# Fitting a nanobody to a thioesterase-like domain

How does a binder grip a surface made largely of charged side chains? The site considered here, on a fluoroacetyl-CoA-specific thioesterase-like domain-containing protein from Eubacteriales, spreads lysines, arginines and glutamates across strands and loops, with a few hydrophobic residues among them. Water suits those charges well, so a binder that covers them has to offer something in return.

The target's sequence is: MLETGIRGEAKEVVSESNSAQAMKSGELKVYATPSMIALMEQAAYKSVAAELEEGKGTVGTLMNVSHISATPLGMEVTAKSELVEIDRKRLVFKVEAFDERGRIGEGTHERFMIDNEKFQEKANNK

The binder, a nanobody of 121 residues, starts as: EVQLVESGGGTVQPGGSLRLSCEVSGTDFSKASVGWDRQAPGKQRELVATIGSFGFTVYADSVKGRFAISRDKDKNTVYLEMNNLKPEDTAVYYCDVLYVPRGGNEGERSWGQGTQVTVSS

Computed backbone of the complex, before any changes:
């Protein structure tokens, strides 16, 4: 059952491939802000996936976060999410990310419930 | 200025319990991430537990299931309940706070003076 309070978690290790340099979001070999954002999205969307009907999914519609601490290569990053609001098809999550030394980012993320095939077809026929 | 005042350390036997407290002032506690580090003799300081502004918690693997972090936003206080203590938990425990200074966009970390926890016998 889809309800507020559902929590999600996703983890990855910082490497050259998810660094700012590799993601082309900066020049340094530190965890990229877009990589943190992607991990936060992963935590959120997977947390509700089992509560949706077959063939239904969500798409991201808003990400409003800060990234306040750099993480070096080799450290593990954990993103955590909680579903805090459901307004018809609109889902709002609180998200935070942590590395081995503490919090590195936080904010809010919104997703919208969709029919996977219909949404993909509409996108392909733009 | 950020200030952290720790209390609750002491000596206990293996299997015992302690509750550490840390009062934080000089920053907006509701927006900070607060937690506990520890440093045993001859070892590097390590994160033990942290709690983010939204209440998410992270623990070191070595303490999961035995320690519980919590906070009281009204008292600007973070707590660490330590249960089933083991000799390897012996260390100086430091309260820490991660905050974004006014007018800044990068997190800064401050630590308290530390409180000794000794698990002996």
């Amino acid at each position: 059952m889809l309800e507020t309070g559902i929590r999600g978690e996703a983890k990855e290790v910082v490497s050259e491939s998810n660094s700012a340099q590799a993601m082309k979001s900066g020049e340094l070999k530190v965890y990229a802000t877009p990589s943190m954002i992607a991990l936060m999205e992963q935590a959120a969307y997977k947390s509700v996936a089992a509560e949706l009907e077959e063939g239904k999914g969500t798409v991201g519609t808003l990400m409003n976060v800060s990234h306040i601490s750099a993480t070096p290569l080799g450290m593990e990053v954990t993103a955590k999410s909680e579903l805090v609001e459901i307004d018809r098809k609109r889902l709002v999550f609180k998200v935070e990310a942590f590395d081995e030394r503490g919090r590195i980012g936080e904010g809010t993320h919104e997703r919208f419930m969709i029919d996977n095939e219909k949404f993909q077809e509409k996108a392909n026929n733009k | 200025e950020v200030q952290l005042v720790e209390s609750g350390g002491g000596t206990v036997q293996p299997g015992g319990s302690l509750r550490l407290s840390c009062e934080v002032s000089g920053t907006d506690f509701s927006k900070a991430s607060v937690g506990w580090d520890r440093q045993a003799p001859g070892k590097q300081r390590e994160l033990v537990a942290t709690i983010g502004s939204f209440g998410f918690t992270v623990y070191a693997d070595s303490v999961k299931g035995r320690f519980a972090i919590s906070r009281d936003k009204d008292k600007n206080t973070v707590y660490l309940e330590m249960n089933n203590l083991k000799p390897e938990d012996t260390a100086v425990y430091y309260c820490d706070v991660l905050y974004v200074p006014r007018g800044g966009n990068e997190g800064e970390r401050s630590w308290g003076q530390g409180t000794q926890v000794t698990v002996s016998s």

Residues are numbered sequentially along each chain, not by an antibody scheme. Each variant is made from the running best and compared with it. All structures and outcomes here are computed predictions, plausible but unconfirmed by measurement.

1. Is G107A, in the binder's CDR3 loop, predicted to be a help, a hindrance or neither for binding? A help. Glycine already makes a backbone-to-backbone hydrogen bond with the target's I68. Alanine keeps that bond and also rests against the isoleucine, so its methyl group probably supplies a useful hydrophobic contact. Although the binder's L47 loses touch with target R101, G107A is carried forward.

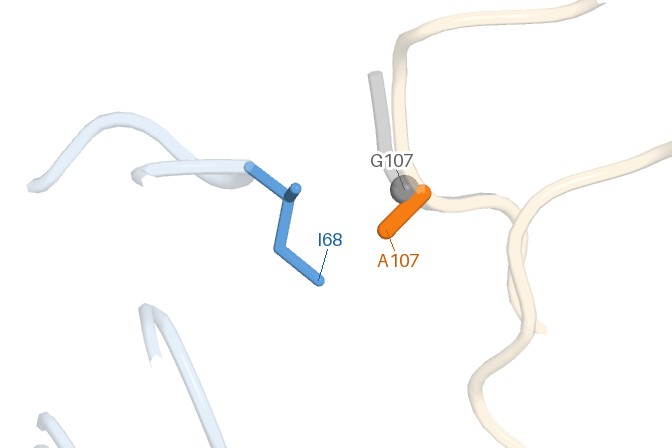
G107A beside target I68, with the old side chain in gray, the new one in orange and the target in blue. Dashes in these pictures mark polar contacts in a single prediction; a bond that most other predictions lack is treated as absent in the text.

2. Does E106F, next door in CDR3, leave predicted binding increased, decreased or unchanged? Increased. Both side chains only graze target I68, so direct contact does not explain the gain. Elsewhere, binder L47 regains target R101 and binder F54 meets target V95, which may reflect a small change in how the nanobody sits. E106F joins the running best.

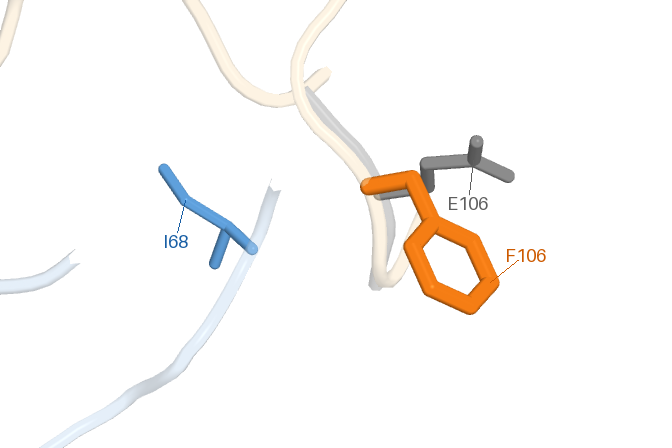
The binder's E106F mutation near target I68.

3. Is modelled binding worse or better with S53R in CDR2? Neither; it is about the same. Serine hydrogen-bonds to the target's R103 and E106. Arginine gives up those bonds to lie against target E106 and form a salt bridge with it, while keeping the backbone bond to target E96. This looks like an even trade of polar contacts, and the running best keeps serine.

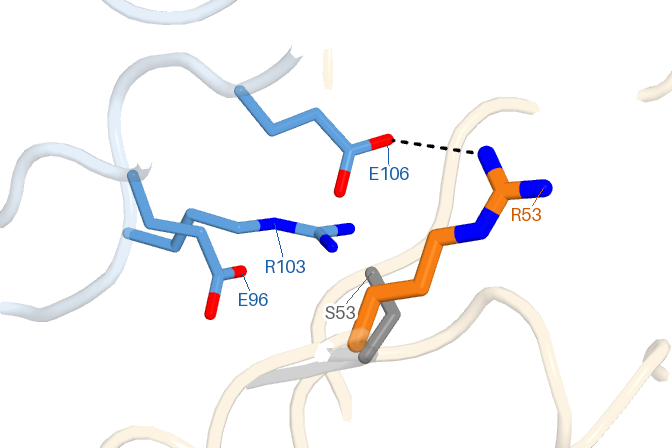
S53R with target E96, R103 and E106.

4. What is the verdict on V100A, F106E and A107G together in CDR3? A large predicted hindrance. A100 still contacts target I68, and the restored glutamate meets target S69, but G107 loses both the backbone bond and the close fit with I68. The variant undoes both earlier gains while shrinking a hydrophobic side chain. A looser hold on I68 is a plausible cause, though the blame cannot be assigned to one mutation.

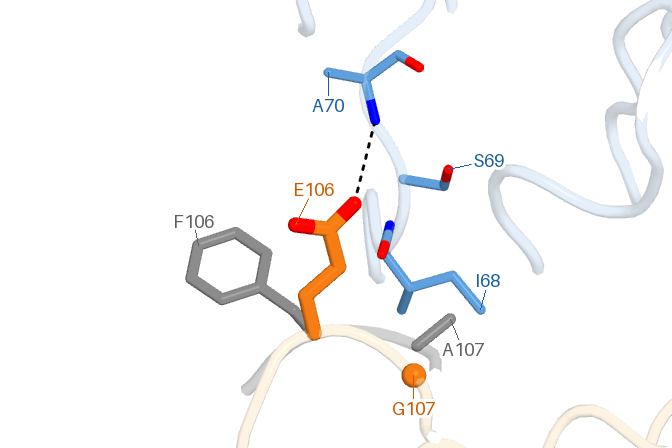
F106E and A107G with target I68, S69 and A70.

5. Is computed binding increased, decreased or unchanged by G52I in CDR2? Greatly decreased. Glycine lies just within reach of the target's E96 and F98, and with isoleucine the nanobody has no reliable placement. The likely reason is that this part of the loop runs too close to the target to accommodate a bulky side chain.

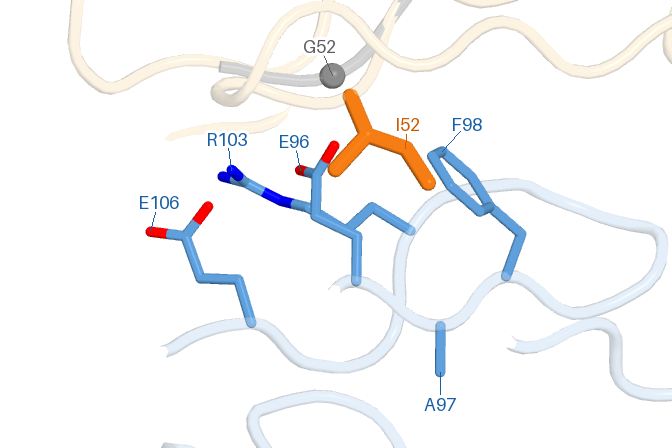
G52I laid onto the earlier design's pose, with target E96, A97, F98, R103 and E106.

6. Should we expect worse or better binding from K31E, F54N and V100I, one in each CDR? Far worse. In the running best, K31 bonds through its backbone to target R103, F54 lies across the target strands around K94 and E96, and V100 touches target I68. The variant yields no trustworthy pose to compare. Losing the aromatic ring could matter, but so could the reversed charge or the larger residue at 100.

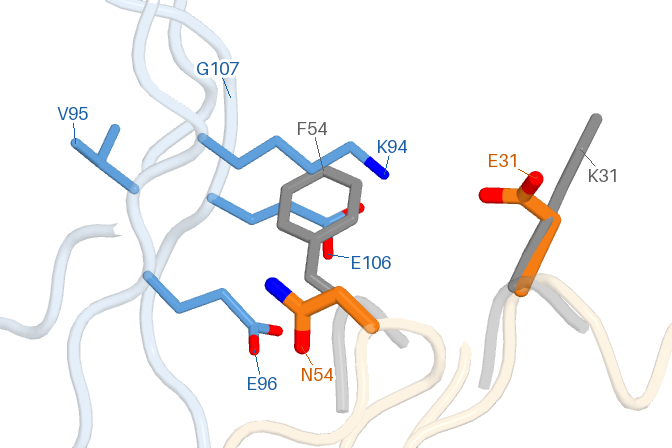
F54N and K31E laid onto the earlier design's pose, with target K94, V95, E96, E106 and G107.

7. Do V34L in CDR1, S53R in CDR2 and L98N in CDR3 together help or hinder predicted binding? They help greatly. Leucine at 98 simply leans on target R103, whereas asparagine hydrogen-bonds with both its backbone and its side chain. R53 again forms a salt bridge with target E106, and binder F54 gains a backbone bond to target E96 while leaving V95. Neither residue at 34 makes lasting contact with the target. Since S53R alone was neutral, the bonds from N98 are an attractive explanation, but L34 or the combination may also contribute. All three mutations are carried forward.

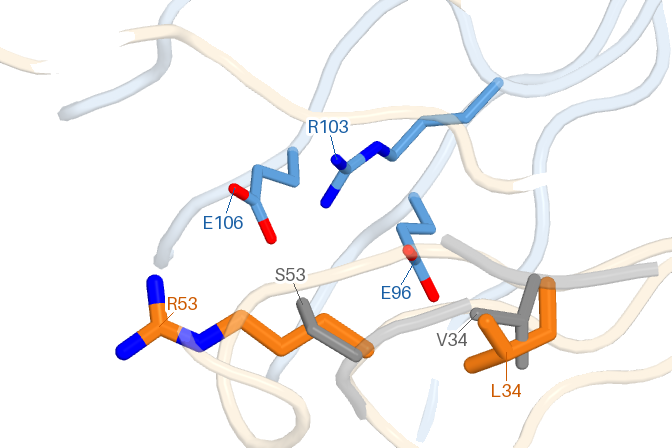
S53R and V34L, with target E96, R103 and E106.

8. Does F56V in CDR2 increase predicted binding, decrease it or leave it alone? It decreases it sharply. Phenylalanine nestles among the target's R7, K80, S81, E82, E96 and F98, where a flat ring can meet both an aromatic partner and the carbon stems of charged side chains. With valine, no dependable complex emerges, probably because it is too short to span this patch.

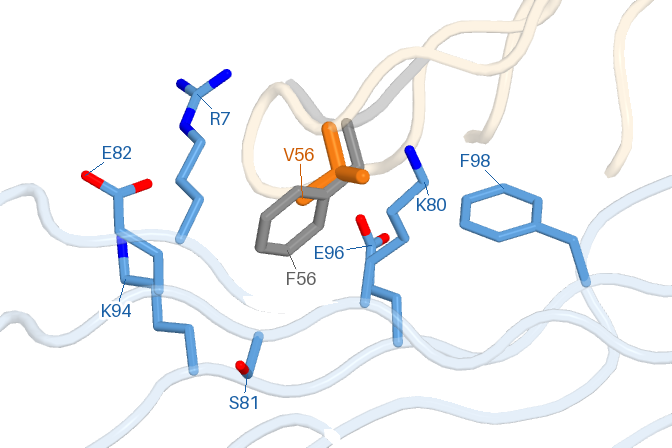
F56V among target R7, K80, S81, E82, K94, E96 and F98.

9. Is binding expected to be worse or better with G104S in CDR3? Neither. Glycine has no sustained contact with the target, and serine makes none either. The loop appears to tolerate a small polar side chain here without benefiting from it, so the running best stays as it is.

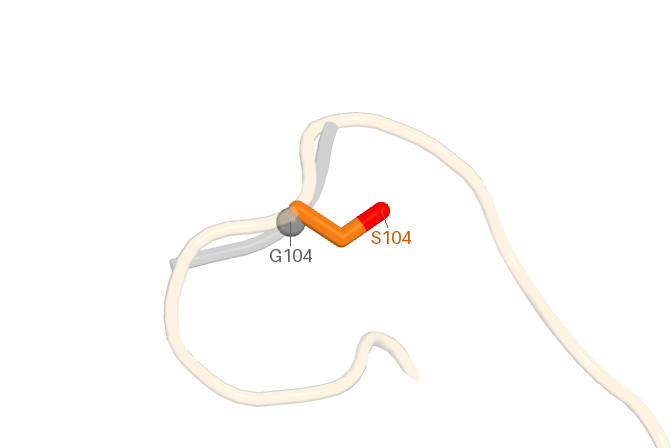
G104S, with no target residue close enough to be drawn.

10. Is Y99R in CDR3 a help or a hindrance to modelled binding? Neither, really. Tyrosine and arginine alike only brush target R103. The neighbouring binder residue, N98, loses its side-chain-to-side-chain hydrogen bond with R103, which suggests that this particular bond is dispensable while those involving backbone remain. Y99 is retained.

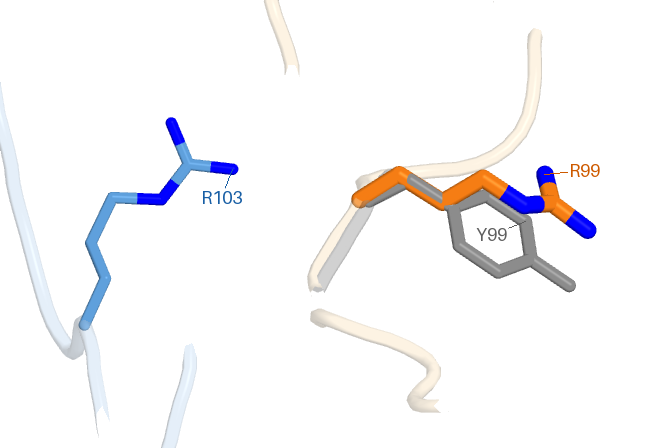
Y99R near target R103.

11. How does predicted binding respond to R53K in CDR2 with V100A and A107S in CDR3? It decreases greatly. Lysine preserves the salt bridge to target E106, and S107 keeps its contacts with target I68 while adding a hydrogen bond to that residue's backbone. A100, however, no longer reaches I68. The salt bridge from binder D37 to target R101 also disappears, as does the side-chain bond from binder N98 to target R103. Shortening V100 is a reasonable suspect, but it is not tested alone.

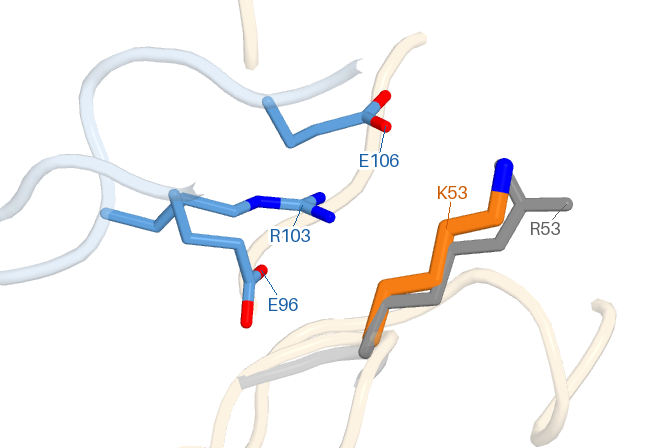
R53K with target E96, R103 and E106.

12. Is computed binding worse or better with R109Y in CDR3? Neither; it is essentially unchanged. Arginine hydrogen-bonds to the backbone of target R101, but also puts two positive charges close together. Tyrosine removes both the bond and the repulsion, and only skims target S69, R101 and R103. These effects may cancel, even with the salt bridge from binder D37 to R101 gone. The running best keeps R109.

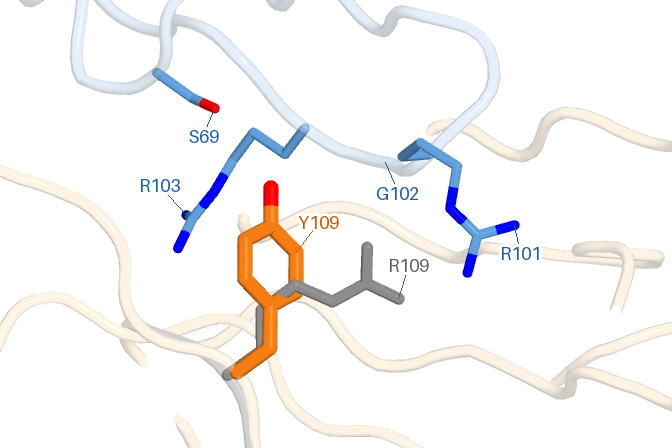
R109Y with target S69, R101, G102 and R103.

13. What is the verdict on F56Y in CDR2: help, hindrance or neither? A large hindrance to predicted binding. Tyrosine retains most of the ring's contacts and adds hydrogen bonds to the target backbone at E82 and K94, but loses touch with target R7. The contacts alone do not explain so large a drop. Perhaps fitting the hydroxyl shifts the ring, or stripping away its water costs more than the new bonds return.

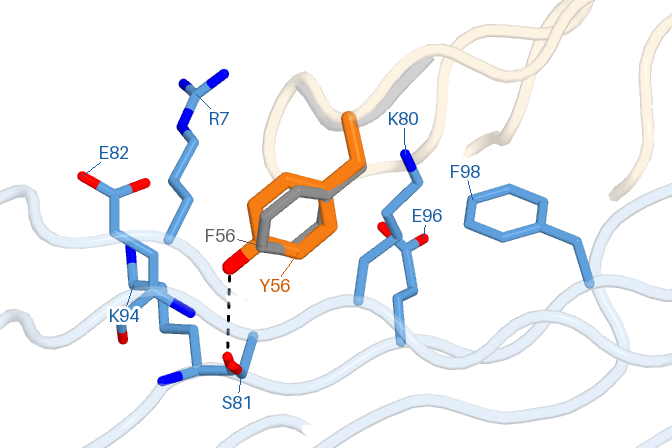
F56Y among target R7, K80, S81, E82, K94, E96 and F98.

14. Is modelled binding increased, decreased or unchanged with G52Y in CDR2? Greatly decreased. Tyrosine makes contacts that glycine cannot, pressing against target F98, G102 and R103. Meanwhile binder S33 loses target R103, binder D37 and L47 lose target R101, and binder R53 ends up near the like charge of R103. The ring seems to win its own contacts by wedging the surrounding interface apart.

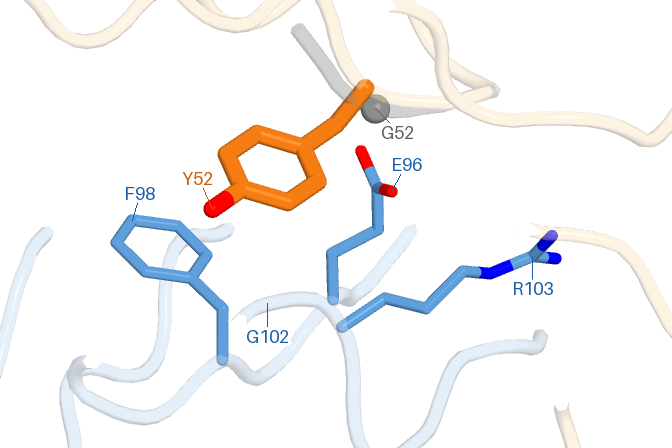
G52Y with target E96, F98, G102 and R103.

15. Does S33K in CDR1 make predicted binding worse or better? Far worse. The small serine sits directly against target R103, and with lysine the nanobody cannot be placed with any certainty. A long, positive side chain beside that arginine probably brings both crowding and repulsion.

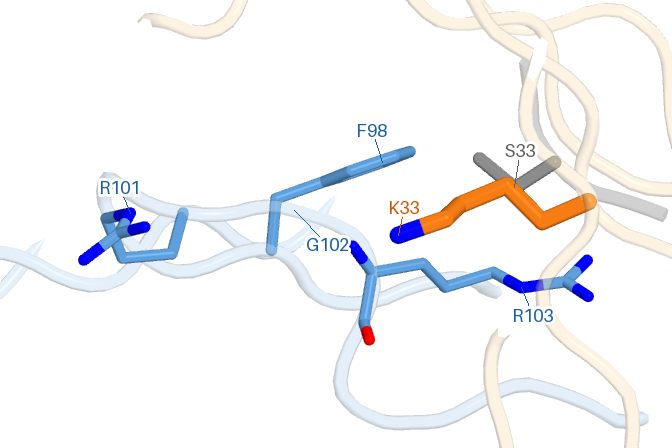
S33K with target F98, R101, G102 and R103.

16. Would G52Q in CDR2 be expected to help or hinder binding? To hinder it severely. Where glycine sits lightly beside target E96 and F98, glutamine leaves no convincing bound arrangement. A flexible polar residue thus fails just as the branched and aromatic ones do, pointing to a lack of room or to a backbone shape that needs glycine.

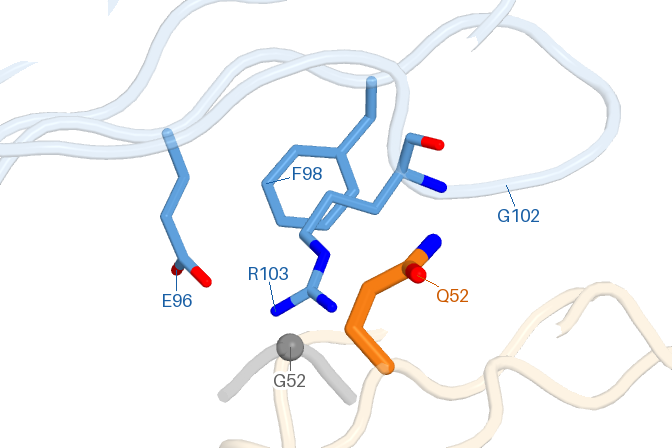
G52Q with target E96, F98, G102 and R103.

17. Do K31R and A32G in CDR1, with F54I in CDR2, raise or lower computed binding? They lower it greatly. R31 keeps the backbone bond to target R103, and position 32 still scarcely meets that residue. I54 stays against target K94 and E96 but loses its backbone bond to E96. Binder N98 also loses part of its hydrogen bonding with R103, and binder R53 now lies near that positive charge. The damage appears to be spread out, and no single mutation can be blamed.

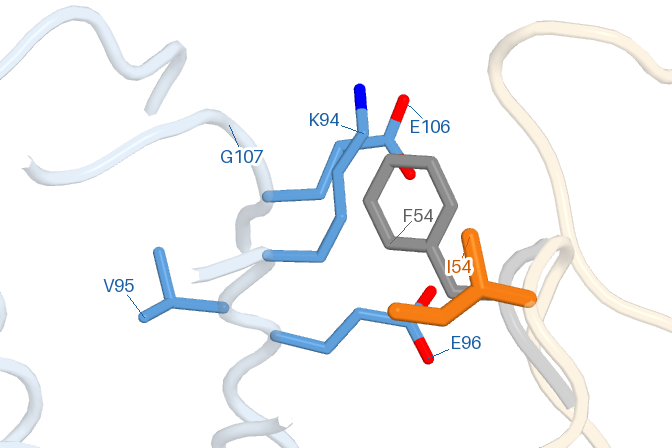
F54I with target K94, V95, E96, E106 and G107.

18. Is predicted binding worse or better with F56W in CDR2? Worse, though less so than with valine or tyrosine. Tryptophan touches the same target residues as phenylalanine, but the adjacent binder residue, T57, loses its backbone hydrogen bond to target K80. The larger ring probably fits only by nudging the neighbouring backbone, and F56 stays.

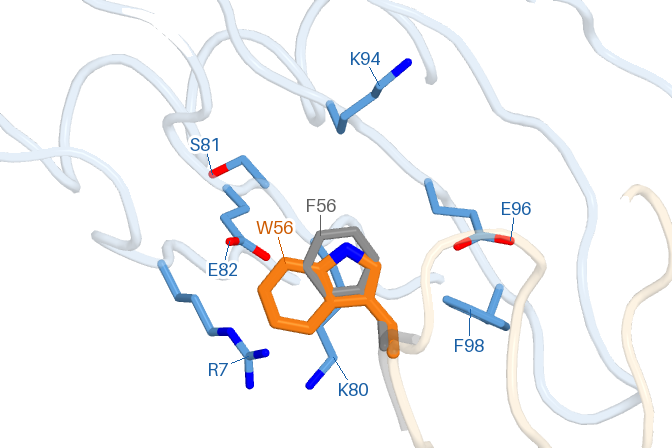
F56W among target R7, K80, S81, E82, K94, E96 and F98.

The best design overall is variant 7, which carries V34L, S53R, L98N, E106F and G107A. It is predicted to bind far better than the starting nanobody, and its interface is modelled with confidence.

Its sequence is: EVQLVESGGGTVQPGGSLRLSCEVSGTDFSKASLGWDRQAPGKQRELVATIGRFGFTVYADSVKGRFAISRDKDKNTVYLEMNNLKPEDTAVYYCDVNYVPRGGNFAERSWGQGTQVTVSS

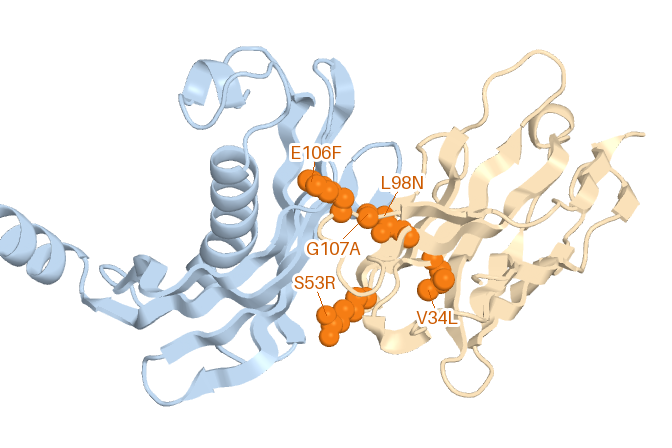
The final complex, with the target in pale blue, the binder in pale orange and the side chains that differ from the start as orange spheres.

So what does this target want from a binder? Along its strands, the predictions favor a closely fitted CDR2, with phenylalanine at 56 and glycine at 52. Binder T50 and V58 also meet target F98, and binder F54 covers target K94 and E96, although F54 is only ever changed alongside other residues. Position 53 offers a polar partner to target E106, with serine and arginine about equal when compared directly.

Around target R103, the predictions favor a small residue at binder position 33 and a hydrogen-bonding asparagine at 98, the latter as part of a set with L34 and R53. Near target I68, they favor nonpolar residues in CDR3: alanine at 107 with its backbone bond intact, phenylalanine at 106 and probably valine at 100. Binder positions 99, 104 and 109 each tolerate the substitution tried.

The predictions argue against bulk at 52, lysine at 33, and a smaller, larger or hydroxyl-bearing replacement for F56. They favor preserving the fit of the whole interface over adding contacts at one position at its neighbours' expense.